User: The target is the bacterial YcgL domain-containing protein AXW15_07315.

Target sequence: MKICSVYLSSRKDEMYLYVDKRDKLSKVPEALLEMFGAAKLVMDIPLTAKRKLARVDVDKVVAGLEEKGYYLQMPPPKDDYMLDLHKDRPESGVR

Starting nanobody, numbered sequentially: EVQLVESGGGLVQPGGSLTLSCAASGFTFRLSLMAWYRQAPGKKRELVAYILADDVTDYMKSVKGRFTISRDNAKNSVYLQMNSLRAEDTAVYYCAALPKDDSDLYWGQGTLVTVSS

The predicted pose of the binder on its target:
Amino acid sequence: MKICSVYLSSRKDEMYLYVDKRDKLSKVPEALLEMFGAAKLVMDIPLTAKRKLARVDVDKVVAGLEEKGYYLQMPPPKDDYMLDLHKDRPESGVR
Amino acid sequence: EVQLVESGGGLVQPGGSLTLSCAASGFTFRLSLMAWYRQAPGKKRELVAYILADDVTDYMKSVKGRFTISRDNAKNSVYLQMNSLRAEDTAVYYCAALPKDDSDLYWGQGTLVTVSS
């Protein structure tokens, strides 16, 4: 059974690197790691069956691990006004 | 067939300003992470700044407050406004793209910025 380690980016929330646990970050290109920043391990997940994750991106994660030893998940778009109360001035309504 | 073409480099005096541009094609630009890296002679290529699809940005500490990255999705272009330039900013600047659902960085050819009296 292979274990996939999931790392969170110190630079941006919701940006994750998926790697084989045994490799850690050793297969990730240096330039990509520089953009990613310090990596914080969030969880280990067993890859015992395809589609353990409930999203279509699972197939891309598996493919990335097989081809390159890693897969980078970029964050989804966010509503910045909902996350920054001090910048939430004037015409955003209830947002 | 990702293509990234940088422009706007040149010779500038210390304390001066310069705007770099990068025109992109061959991928869905509005969904990509765009970045600028630089490589000074004899040094490793280093990250300068990046911008996400929703315009969230981050900067390396040495350029924060002096450089501003921005994007124009209508023109498939990313920009780097460089102010208060210093001699240590002298480098070849590279545009980089990380398309959605693609874990590879793609690179432009670079544009030279020289900060010198």

Advisor: All structures and outcomes here are computed predictions, with no measurements behind them.

User: The binder's Leu98, in CDR3, rests against target Leu72 and Met74. What does Leu98Trp do?

Advisor: It scores below the starting design, which remains the parent. The variant cannot be placed reliably on the target, so its contacts are unknown. Tryptophan may be too bulky for this hydrophobic patch.

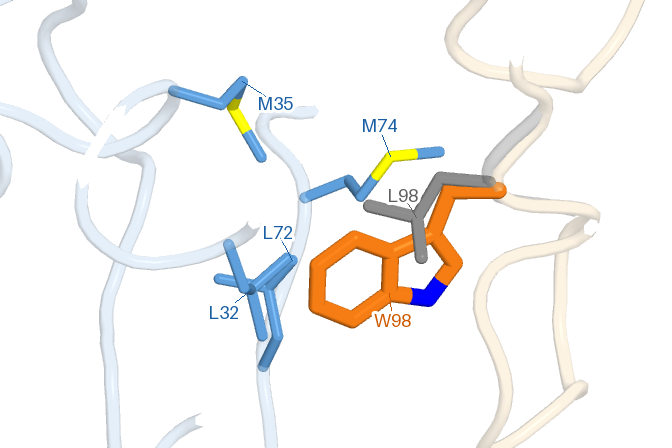
Leu98Trp overlaid on the parent's pose, with the old side chain gray, the new one orange and target Leu32, Met35, Leu72 and Met74 blue. Here and below, any dashes link polar atoms that lie close in one sampled model; the description keeps to bonds found in a majority of the models.

User: Leu31 in CDR1 has no consistent target contact. How does Leu31Phe fare?

Advisor: It scores about level with the parent and is not kept. The ring reaches target Pro77 and Met82, but these apparently peripheral contacts add little.

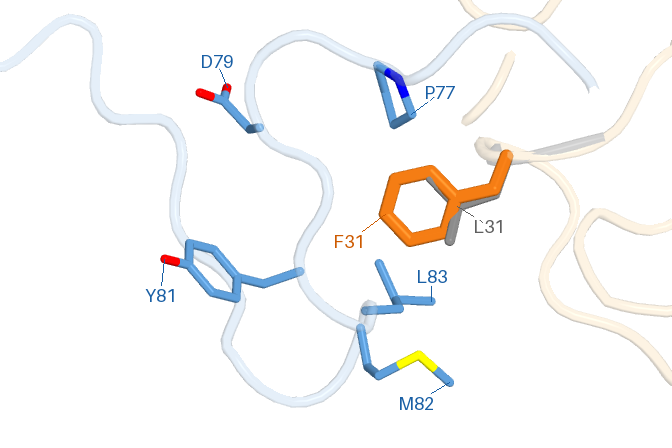
Leu31Phe near target Pro77 and Met82, with the parent overlaid on the variant's pose.

User: Asp54 in CDR2 only grazes target Lys78. What about Asp54Asn?

Advisor: This is a far better predicted binder and becomes the parent. Asn54 settles against target Pro75, and binder Ala53 against target Pro77, although binder Tyr50 and Asp104 lose contacts. A neutral amide is probably easier to bury beside prolines than a carboxylate, and it may avoid repulsion from target Asp80.

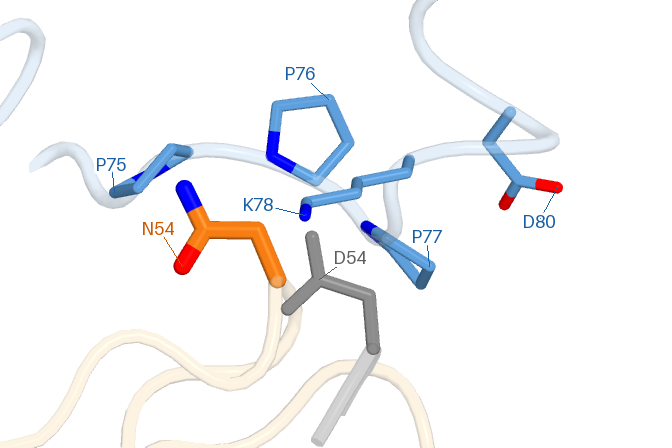
Asp54Asn beside target Pro75, Pro76, Pro77, Lys78 and Asp80.

User: Asp101 in CDR3 forms a salt bridge with target Lys60. What happens with Asp101Glu?

Advisor: The variant scores below the parent. Glu101 leaves the lysine to hydrogen-bond with target Tyr71 and the Met74 backbone, while binder Ser103 loses its bond to the target's Leu72 backbone. The charge is unchanged, so the extra length probably unsettles the loop.

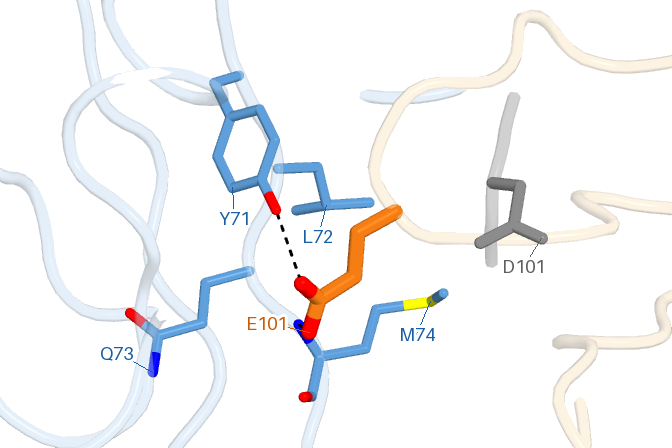
Asp101Glu near target Tyr71, Gln73 and Met74, with the parent overlaid on the variant's pose.

User: And Asp101Trp, replacing the same salt-bridging aspartate?

Advisor: That gives a far poorer predicted binder. Tryptophan only brushes target Lys60, and binder Leu98 comes away from target Leu72. Losing the charge pair while accommodating a large ring is the likely cost.

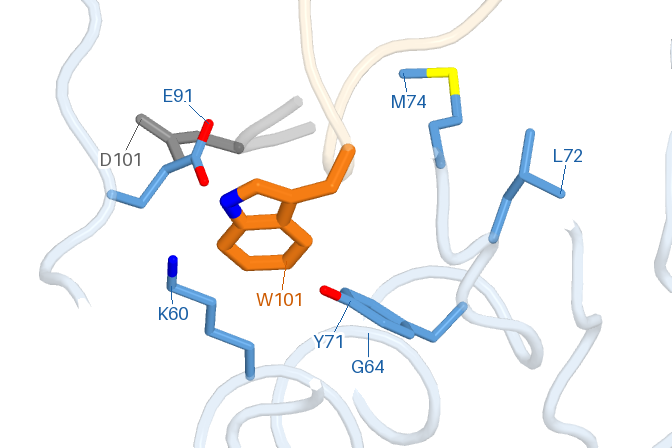
Asp101Trp with target Lys60, Tyr71, Leu72 and Met74.

User: How does Leu98Ile compare, where the leucine meets target Leu72 and Met74?

Advisor: It scores above the parent and is carried forward with Asn54. Ile98 keeps both contacts and adds target Leu32, which binder Leu105 gives up. Elsewhere, binder Leu52 gains target Met15, and Tyr50 regains target Arg11. Branching nearer the backbone seems to suit the shape of the hydrophobic patch.

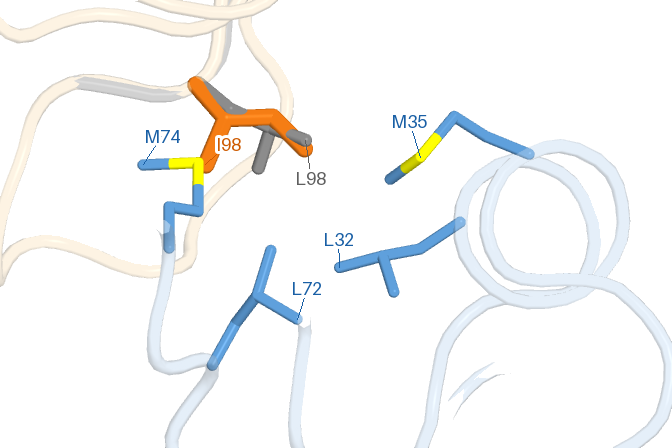
Leu98Ile among target Leu32, Met35, Leu72 and Met74.

User: Asp58 in CDR2 pairs with target Arg11, while binder Asp101 pairs with target Lys60 and now hydrogen-bonds to Tyr71. What does Asp58His/Asp101Ile do?

Advisor: Predicted binding is about unchanged, so the parent stays. His58 lies against target Arg11 and hydrogen-bonds to it, whereas Ile101 finds no lasting partner. Either both salt bridges are dispensable, or a gain at one position offsets a loss at the other.

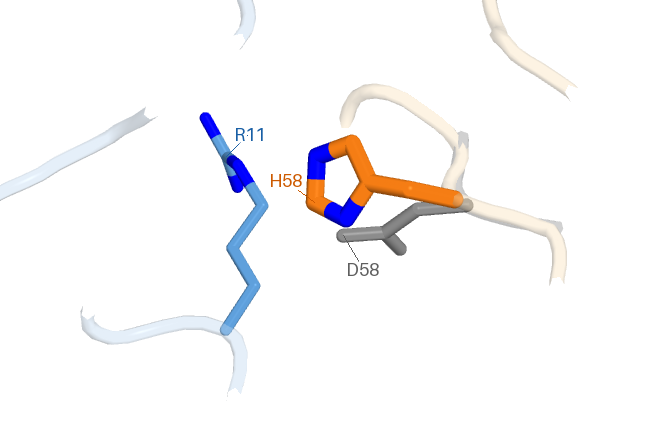
Asp58His beside target Arg11.

User: Val56 in CDR2 makes only glancing contact with target Asp13. What about Val56Tyr?

Advisor: It scores much like the parent and is not adopted. The tyrosine hydrogen-bonds to the target's Arg11 backbone and leans on Lys12. Such contacts may only repay the cost of displacing water from a polar loop.

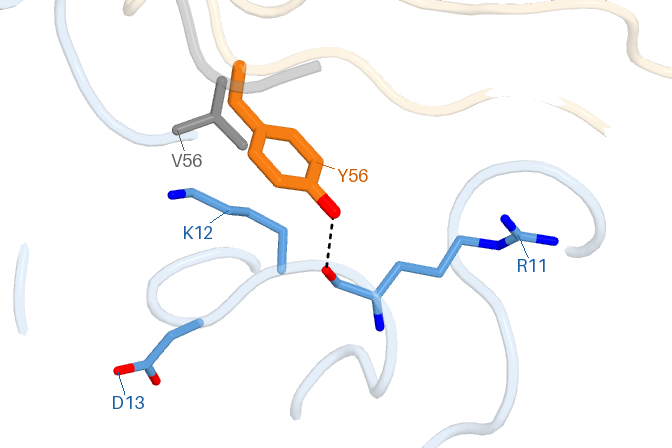
Val56Tyr beside target Arg11, Lys12 and Asp13.

User: Binder Asp58 and CDR3's Asp104 form salt bridges with target Arg11 and Lys68, respectively. How does Asp58Trp/Asp104Tyr fare?

Advisor: The result is roughly a tie, and the parent stands. Trp58 rests on target Arg11, while Tyr104 touches target Glu67 and Lys68 and hydrogen-bonds to the glutamate. Binder Asp101 loses its bond to target Tyr71. The aromatic contacts may just balance the polar ones lost.

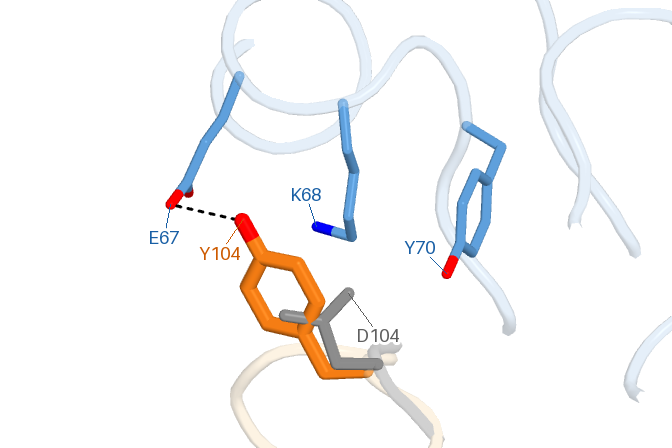
Asp104Tyr with target Glu67, Lys68 and Tyr70.

User: In CDR3, Ile98 contacts target Leu32, Leu72 and Met74, and Asp102 skims target Lys68. What comes of Ile98Leu/Asp102Ser?

Advisor: It scores far below the parent. Leu98 misses target Leu32, Ser102 has no stable contact, and binder Ser103 loses its bond to the target's Leu72 backbone. The return to leucine probably explains part of the drop. Asp102 may also help position the loop, though its substitution is not tested alone.

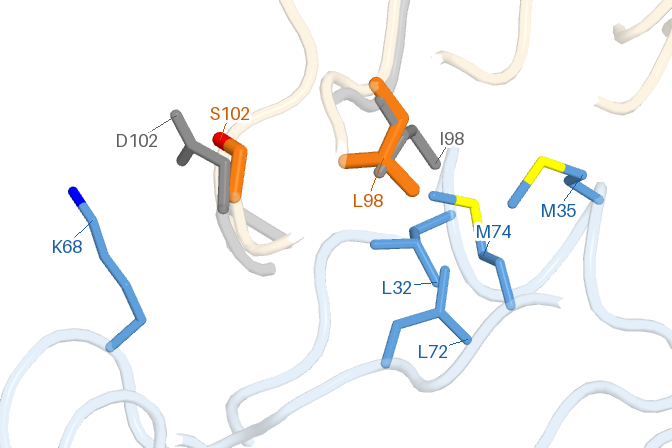
Ile98Leu/Asp102Ser with target Leu32, Met35, Lys68, Leu72 and Met74.

User: What about Ile98Met, against that same hydrophobic patch?

Advisor: Methionine makes a poorer predicted binder. It reaches the same target residues, although binder Leu52 loses target Met15. Its own contacts do not explain the drop, but a flexible chain may cost more to hold still than isoleucine.

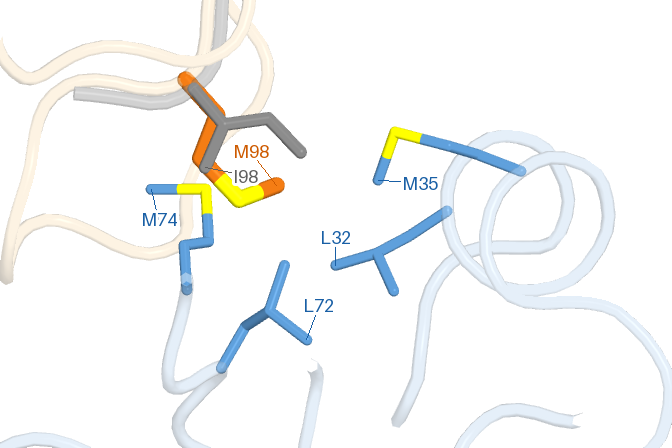
Ile98Met among target Leu32, Met35, Leu72 and Met74.

User: Arg30 in CDR1 forms a salt bridge with target Asp80, and Pro99 in CDR3 lightly touches target Met74. What does Arg30Ser/Pro99Leu do?

Advisor: The pair scores below the parent. Ser30 only grazes target Pro77, Leu99 gains nothing, and binder Leu52 and Asp101 lose contacts. The missing salt bridge, a looser CDR3 without its proline, or both could be responsible.

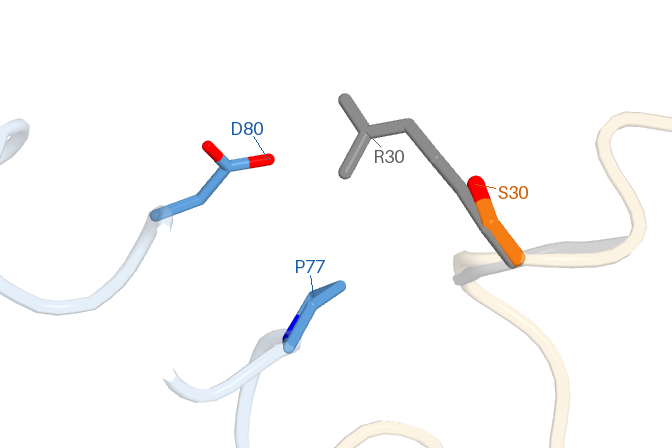
Arg30Ser near target Pro77 and Asp80.

User: Returning to the aspartates paired with target Arg11 and Lys68, how does Asp58Phe/Asp104Thr compare?

Advisor: It is a better predicted binder, and both substitutions join the parent. Phe58 lies against target Arg11, and Thr104 hydrogen-bonds to target Lys68. An aromatic face can suit arginine's flat, charged group, while threonine offers lysine a compact polar partner. Neither substitution can be credited separately.

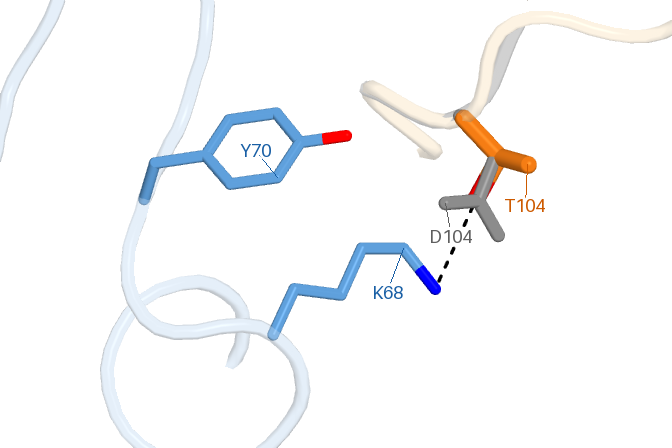
Asp104Thr beside target Lys68 and Tyr70.

User: Leu52 in CDR2 sits against target Asp13, Met15 and Pro75. What happens with Leu52Phe?

Advisor: It scores below the new parent. The ring keeps target Met15 and Pro75 and trades Asp13 for Lys12. Despite some gains nearby, binder Tyr50 loses target Arg11 and Met15, and binder Arg30 loses its salt bridge. The larger side chain probably displaces its neighbours.

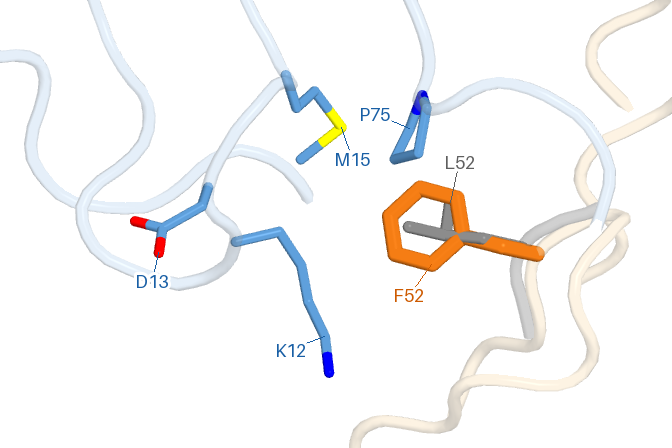
Leu52Phe with target Lys12, Asp13, Met15 and Pro75.

User: Binder Asp101 engages target Lys60 and Tyr71, and binder Thr104 bonds to target Lys68. What about Asp101Ala/Thr104Asp?

Advisor: This variant is a poorer predicted binder. Ala101 makes no consistent contact. Asp104 forms a salt bridge with target Lys68, but binder Asp102 loses the one it has there in the parent. That exchange may leave nothing to offset the loss at 101, though the two effects are not separated.

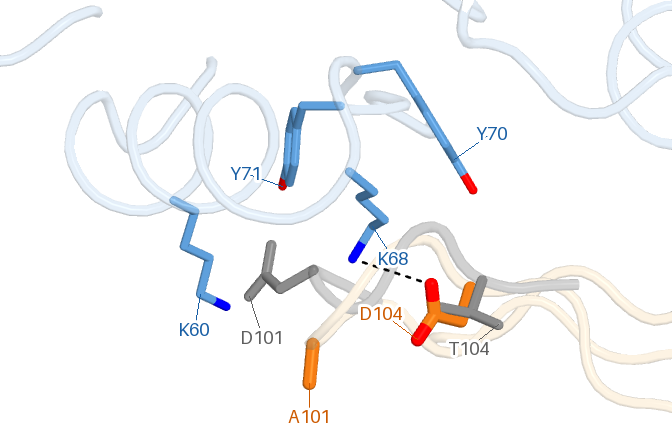
Asp101Ala/Thr104Asp with target Lys60, Lys68, Tyr70 and Tyr71.

User: Ala53 in CDR2 touches target Pro77, while binder Ile98 meets target Leu32, Leu72 and Met74. How does Ala53Gly/Ile98Leu fare?

Advisor: It scores below the parent. Gly53 loses the proline, Leu98 misses target Met74, and binder Arg30 parts from target Asp80. Leucine again seems to cover the patch less fully, so glycine's share of the drop is uncertain.

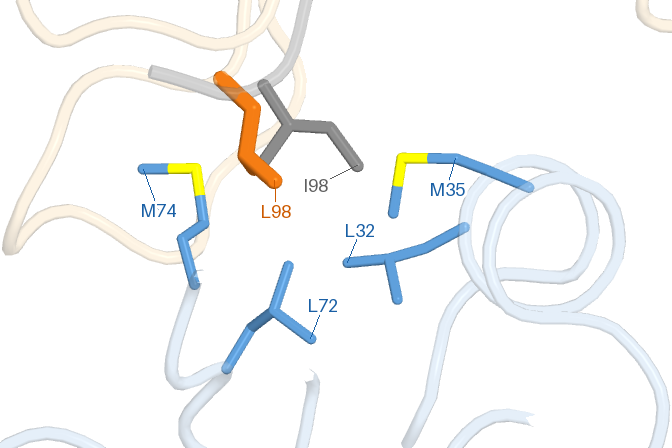
Ile98Leu among target Leu32, Met35, Leu72 and Met74.

User: Leu33 in CDR1 lies among target Met15, Met35 and Met74. What does Leu33Tyr do?

Advisor: The result is a poorer predicted binder. Tyr33 keeps target Met35 and Met74 but loses Met15, and binder Leu47 and Tyr50 also lose methionine contacts. Binder Lys100 ends up near the like charge of target Lys60. A long ring with a polar tip probably fits this cluster poorly.

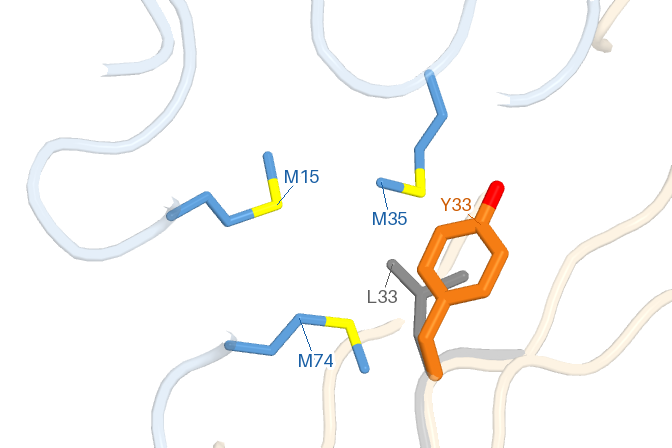
Leu33Tyr among target Met15, Met35 and Met74.

User: Which design comes out best overall?

Advisor: The one carrying Asp54Asn/Asp58Phe/Leu98Ile/Asp104Thr. It scores far above the start, and its interface is predicted with confidence.

Final sequence: EVQLVESGGGLVQPGGSLTLSCAASGFTFRLSLMAWYRQAPGKKRELVAYILANDVTFYMKSVKGRFTISRDNAKNSVYLQMNSLRAEDTAVYYCAAIPKDDSTLYWGQGTLVTVSS

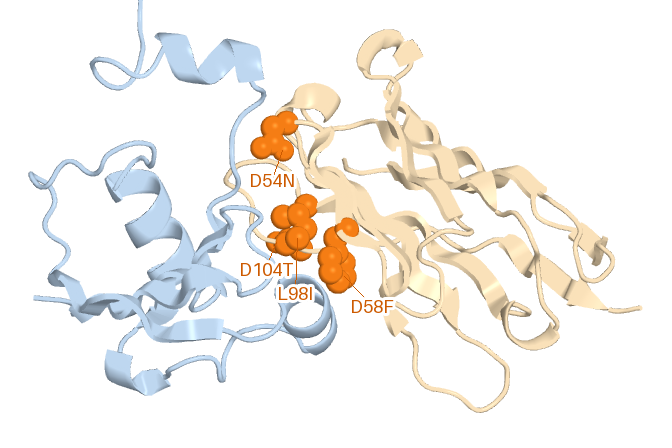
The final complex, with the target pale blue, the binder pale orange and the side chains that differ from the start as orange spheres.

User: What does this target want from a binder?

Advisor: The predictions favor medium-sized aliphatic side chains at the centre: binder Ile98 on target Leu32, Leu72 and Met74, binder Leu33 among the methionines, and binder Leu52 against target Met15 and Pro75. Beside the target's prolines, they strongly favor neutral Asn54 over aspartate. The binder's framework also contributes contacts, with Tyr37, Lys44, Leu47 and Trp107 along the target helix from Glu30 to Met35, though none of these is varied.

Around that centre, the favored design pairs binder Arg30 with target Asp80, a short acid at 101 with target Lys60, and binder Ser103 with target Tyr70 and Leu72. Not every target charge needs an opposite one, since Phe58 and Thr104 together score above the salt-bridging aspartates.

The predictions argue against bigger rings at 33, 52 and 98, leucine or methionine at 98, and glutamate or tryptophan at 101. Extra aromatic contacts from 31 or 56 bring no clear predicted gain.